Client: The target is a bacterial SnoaL-like domain-containing protein.

Target sequence: MNNIQAKQFIDALYTAVDNKDLNFLEGVLADNVKFRIGNYPLIDNKAAVLDANRQFFSSIHSMSHRIDKISHTSNTLWCNGSVDYVRLDGSEHSANFATQLTIEQQKIVDYLVYADLSEL

Starting minibinder: SEDEIVDRLIELYKPLSANGEENYDEEAVRQFRSFLEENRDVLRSVFERFRKRNGIESTDYSDLTPKQLLGFLRAVLVAYFQKVFAEDEAEQNQ

Consultant: All structures and binding changes here are computed predictions, not measurements.

Client: Binder L77 grazes target F24. Is the mutant with L to A at position 77 predicted to bind worse than the starting design?

Consultant: Yes, worse, so the start remains our reference. Alanine still grazes F24; perhaps leucine's bulk supports the binder's fourth helix.

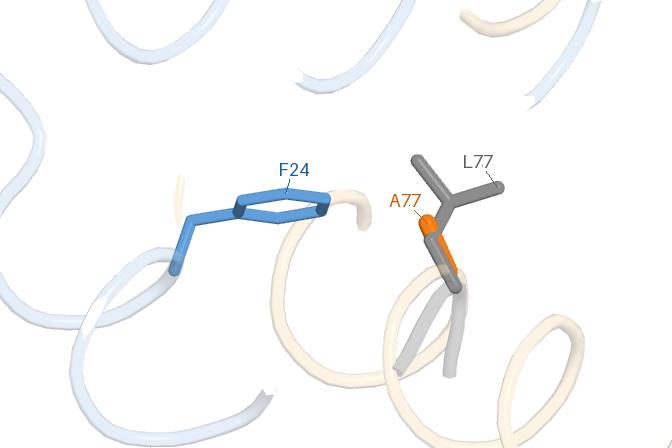
L to A at position 77 beside target F24, with the old side chain gray, the new one orange and target residues blue. Only one of the repeated predictions is pictured each time, with dashes for its possible hydrogen bonds; some don't hold up in repeat predictions, and the text doesn't count them.

Client: Binder R53, in helix 3, forms a salt bridge with target E26. With R to N at position 53, does the binder become less sticky?

Consultant: No, it is predicted to be about equally sticky. Asparagine makes no lasting contact, so the bridge seems dispensable. The reference stands.

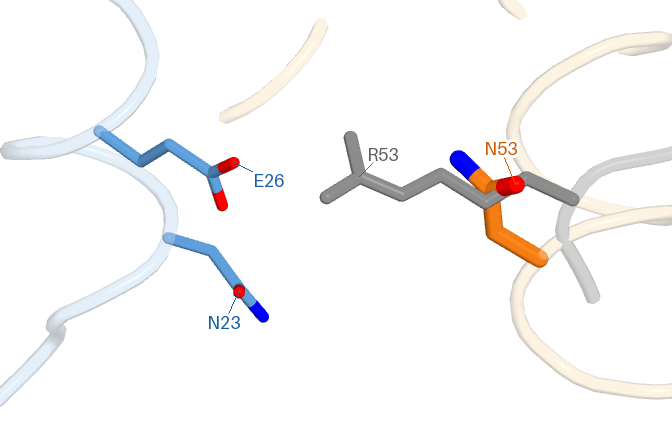
R to N at position 53, with target N23 and E26.

Client: Returning to the leucine near target F24, should L to G at position 77 be considered a gain-of-binding substitution?

Consultant: No, predicted binding falls sharply, and the binder cannot be placed reliably. Glycine removes even more bulk than alanine and probably loosens the helix. L77 stays.

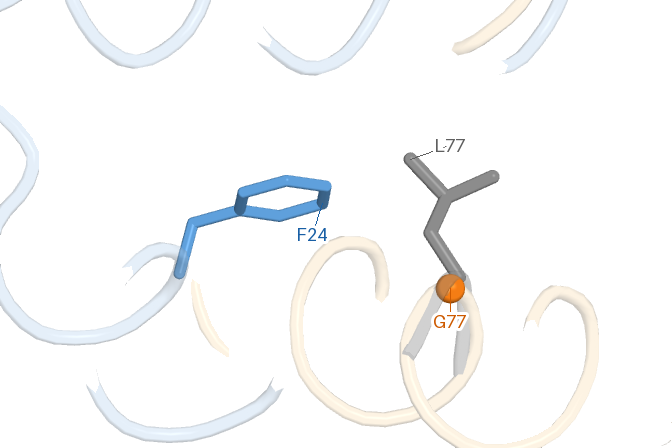
L to G at position 77, overlaid on the reference pose beside target F24.

Client: Binder S17, in helix 1, brushes target K7 and D11. Is S to F at position 17 worth pursuing?

Consultant: Yes, it is predicted to bind better and becomes the reference. The ring lies against target Q8, D11 and A12, probably covering surface that serine cannot. Binder Y24 also gains contact with target I4, while binder Y80 stops packing against Q8.

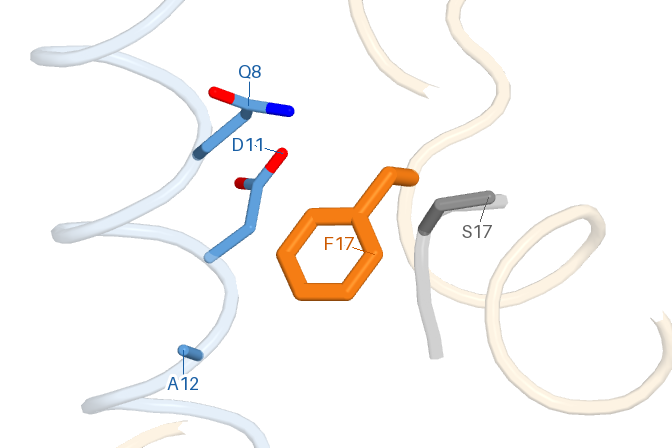
S to F at position 17, with target Q8, D11 and A12.

Client: Binder R74, in helix 4, touches target A16 and N19 and forms a salt bridge with D21. Is R to F at position 74 worse at binding than the reference?

Consultant: No, the prediction is better, and it is carried forward. Phenylalanine keeps those neighbors and adds target T15 and F24, suggesting that nonpolar packing outweighs the lost bridge. Meanwhile, binder F17 loses target Q8, and binder Y24 loses target I4.

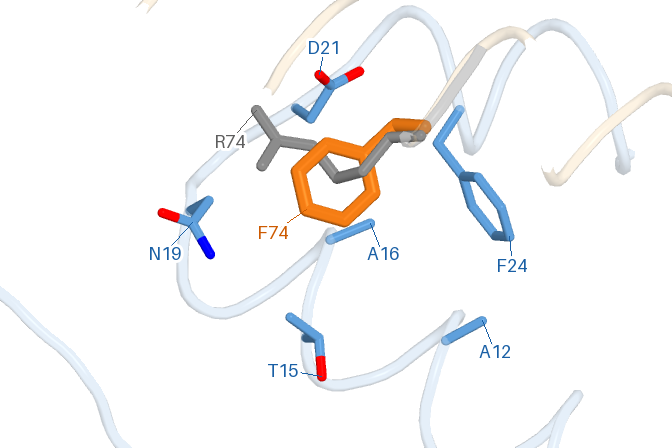
R to F at position 74, with target A12, T15, A16, N19, D21 and F24.

Client: Besides that F74 patch, helix 4 has F85 against target M1, F9, I103 and Q106, and E89 hydrogen-bonded to target Q105 and Q106. With F to H at position 74, F to Y at position 85 and E to L at position 89, is the binder less sticky?

Consultant: Yes, far less sticky in the prediction, so none is kept. H74 hydrogen-bonds to target D21 and touches N23 and F24, Y85 loses target F9, and L89 has no stable partner. The binder shifts, bringing its D3, V6 and D7 to target Q8. Disturbing both patches may be responsible, but no single substitution can be blamed.

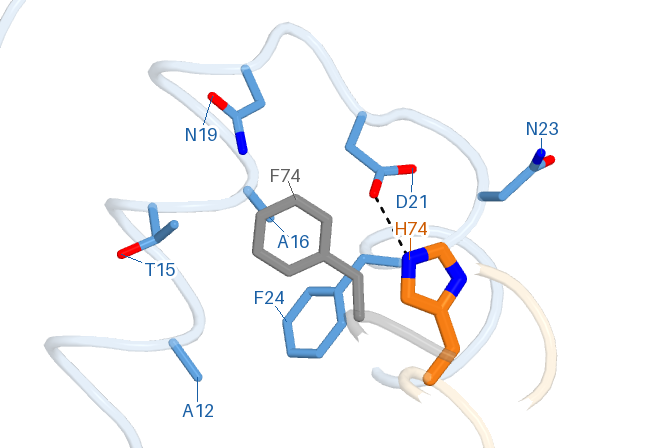
F to H at position 74, with target residues including D21, N23 and F24.

Client: Binder Q31, in helix 2, skims target N2, I4, Q5 and Q8. Does Q to E at position 31 count as a gain in binding?

Consultant: No, the computed effect is neutral, and the reference holds. Glutamate forms no persistent contact, so this position seems peripheral.

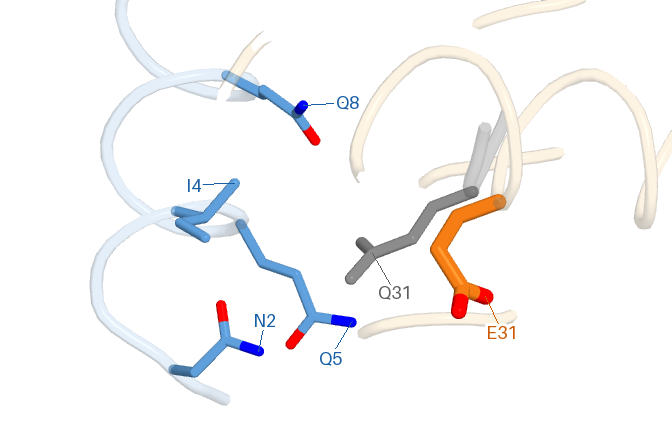
Q to E at position 31, with target N2, I4, Q5 and Q8.

Client: Binder L16 touches target T15, binder L70 grazes target N19, and binder F81 rests on target Q8, F9 and A12. Is a mutant combining L to T at position 16, L to Q at position 70 and F to Y at position 81 worth pursuing?

Consultant: No, it is predicted to bind far worse and is dropped. T16 keeps target T15, while Q70 has no steady partner. Y81 hydrogen-bonds to the target Q8 backbone but loses A12, and binder E89 loses its packing against target Q106. The added hydroxyl may fit poorly at 81, though its effect is not isolated.

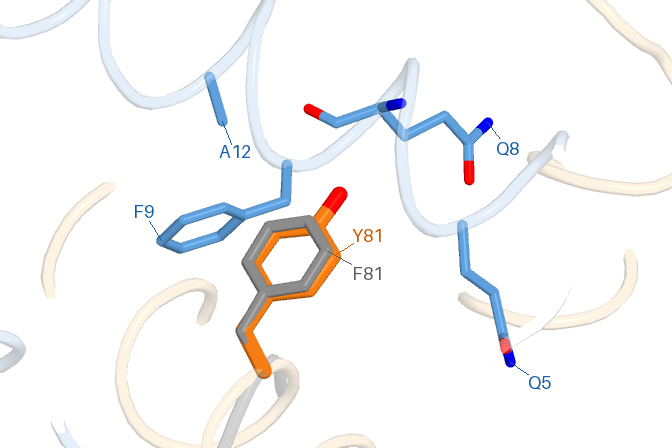
F to Y at position 81, with target Q5, Q8, F9 and A12.

Client: Is L to I at position 16, where helix 1 meets target T15, worse at binding than the reference?

Consultant: No, their predicted binding is comparable, so leucine stays. Isoleucine, similarly sized and nonpolar, seems to serve T15 equally well. Binder F17 regains target Q8, while binder Q82 loses a hydrogen bond to the target G27 backbone.

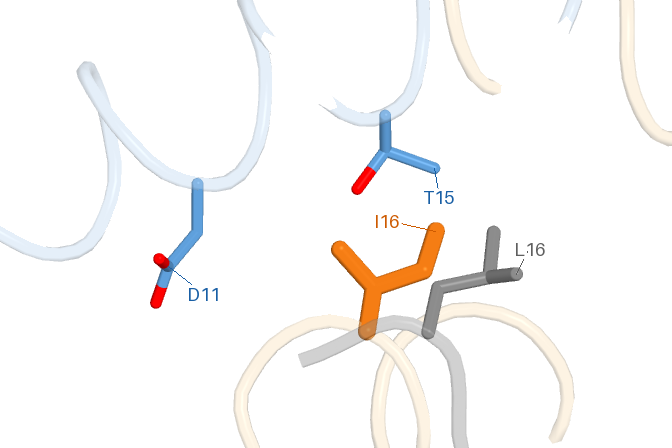
L to I at position 16, with target D11 and T15.

Client: Binder D25 in helix 2 brushes target I4, loop residue S62 has no regular target partner, and G71 in helix 4 grazes target D21. With D to L at position 25, S to D at position 62 and G to E at position 71, does the binder become less sticky?

Consultant: No, it is predicted to become stickier, and all three enter the reference. L25 and D62 make no lasting contact, and E71 only grazes D21. However, binder Y24 now lies against target I4 and K7 and hydrogen-bonds to D11, while binder Q82 loses its bond to target G27. The benefit may be indirect, through Y24, and cannot be assigned to one substitution.

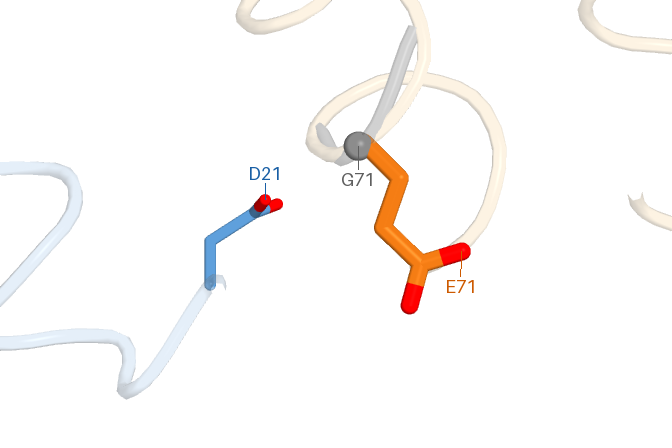
G to E at position 71, with target D21.

Client: Binder F81, in helix 4, sits against target Q8, F9 and A12. Should F to R at position 81 be considered a gain-of-binding substitution?

Consultant: No, modelled binding drops steeply, with no dependable placement of the binder. A charged side chain probably suits this largely nonpolar patch poorly. F81 stays.

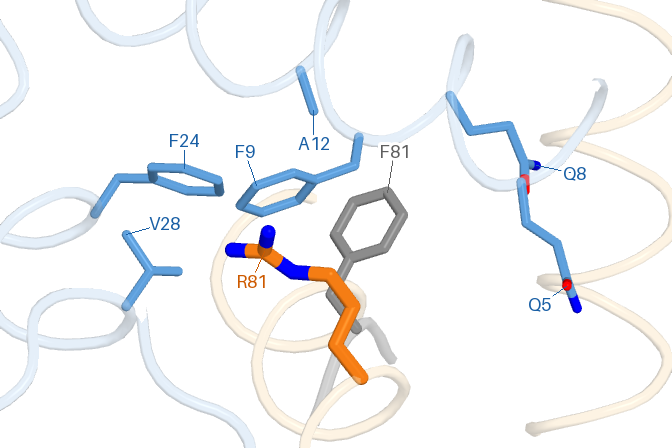
F to R at position 81, overlaid on the reference pose with target Q5, Q8, F9, A12, F24 and V28.

Client: Binder E89 hydrogen-bonds to the backbone of target Q105 and Q106 and to the Q106 side chain. Is E to T at position 89 worth pursuing?

Consultant: No, it is expected to bind worse, so E89 remains. Threonine loses those contacts, probably being too short to reach that target loop.

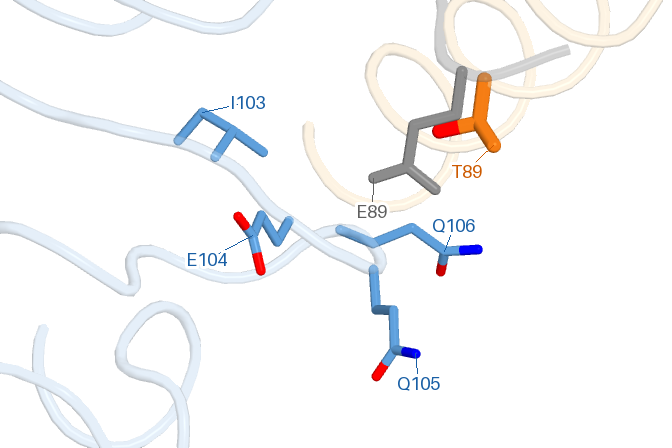
E to T at position 89, with target I103, E104, Q105 and Q106.

Client: Binder F85 nestles among target M1, F9, I103 and Q106. Is F to V at position 85 worse at binding than the reference?

Consultant: Yes, it is predicted to be worse and is not kept. Valine retains I103 and Q106 but seems too small to reach M1 and F9. Binder V84 gains target M1 and binder Q82 bonds to target G27 again, apparently without compensating.

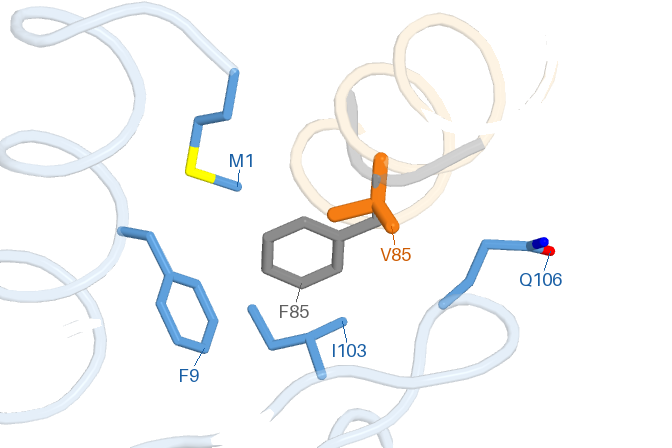
F to V at position 85, with target M1, F9, I103 and Q106.

Client: Binder F32, in helix 2, has no sustained contact with the target. Does F to S at position 32 make the binder less sticky?

Consultant: Yes, much less sticky by prediction, so F32 stays. Serine also makes no steady contact, yet the binder moves: its Y13, L16 and F17 lose target Q8, T15 and D11 respectively, while its D7 and I10 meet Q8. The ring probably braces the binder's own core.

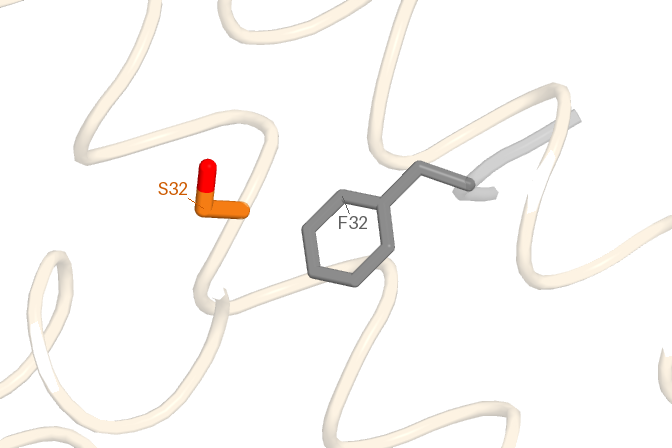
F to S at position 32, with the reference binder overlaid on the mutant's pose.

Client: Back at the leucine touching target T15, is L to Y at position 16 a gain-of-binding substitution?

Consultant: No, predicted binding is about the same, and leucine remains. Tyrosine still touches just T15, so its extra bulk seems to add nothing.

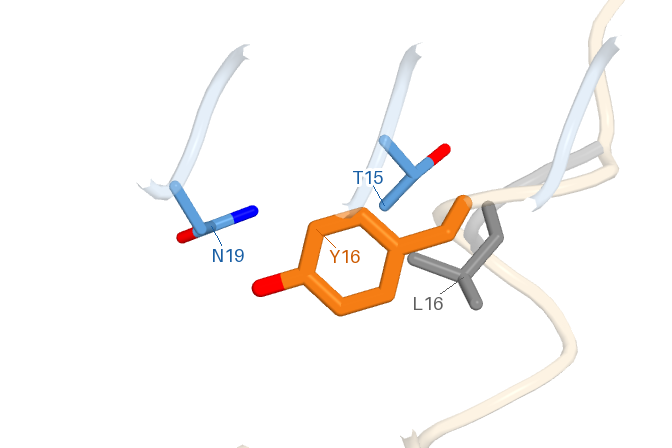
L to Y at position 16, with target T15 and N19.

Client: Binder Y80, in helix 4, leans on target Q8 and hydrogen-bonds to it. Is Y to S at position 80 worth pursuing?

Consultant: No, it is predicted to bind far worse, so Y80 stays. Serine loses Q8, and binder Y24 loses target I4. Tyrosine's ring probably supplies both packing and the reach its hydroxyl needs.

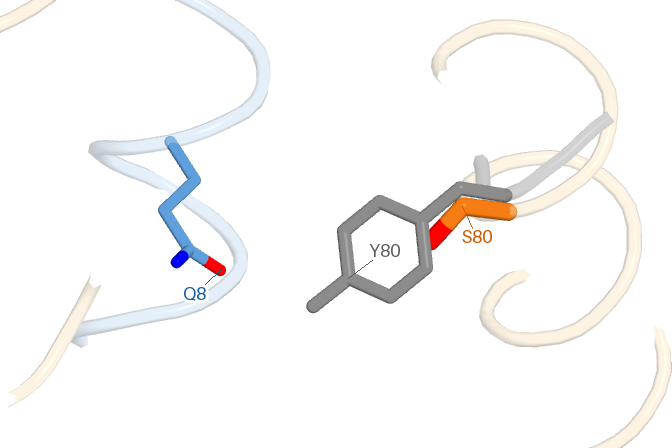
Y to S at position 80, with target Q8.

Client: Which design is best overall?

Consultant: The reference carrying F17, L25, D62, E71 and F74. Its modelled interface is confident, and its predicted binding is far better than the starting design's.

Final sequence: SEDEIVDRLIELYKPLFANGEENYLEEAVRQFRSFLEENRDVLRSVFERFRKRNGIESTDYDDLTPKQLLEFLFAVLVAYFQKVFAEDEAEQNQ

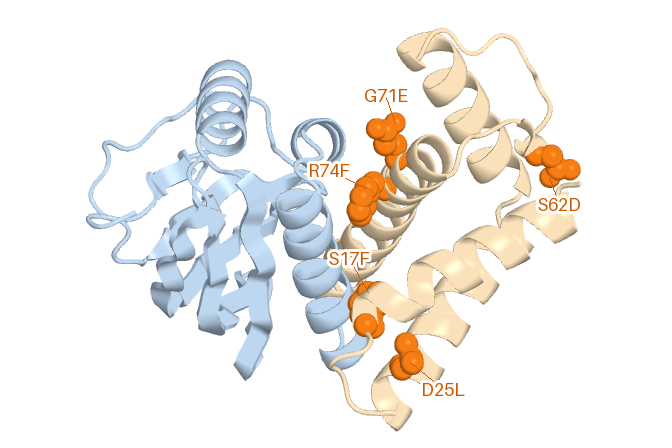
The final complex, with the target pale blue, the binder pale orange and side chains differing from the start as orange spheres.

Client: What does this target want from a binder?

Consultant: The predictions favor aromatic side chains along binder helix 4: F74 against target T15, A16 and F24, Y80 bonding to target Q8, F81 against target F9 and A12, and F85 spanning target M1, F9 and I103. They also favor glutamate's reach at 89 for the target's Q105 and Q106, and phenylalanine at 17 beside target D11, possibly aided by binder Y24.

Binder positions 16, 31 and 53 tolerate the single substitutions tried, and neither starting salt bridge appears essential. The predictions argue against arginine at 81, shorter side chains at 80, 85 or 89, and shrinking binder F32 or L77, which seem to support the interface while scarcely touching the target.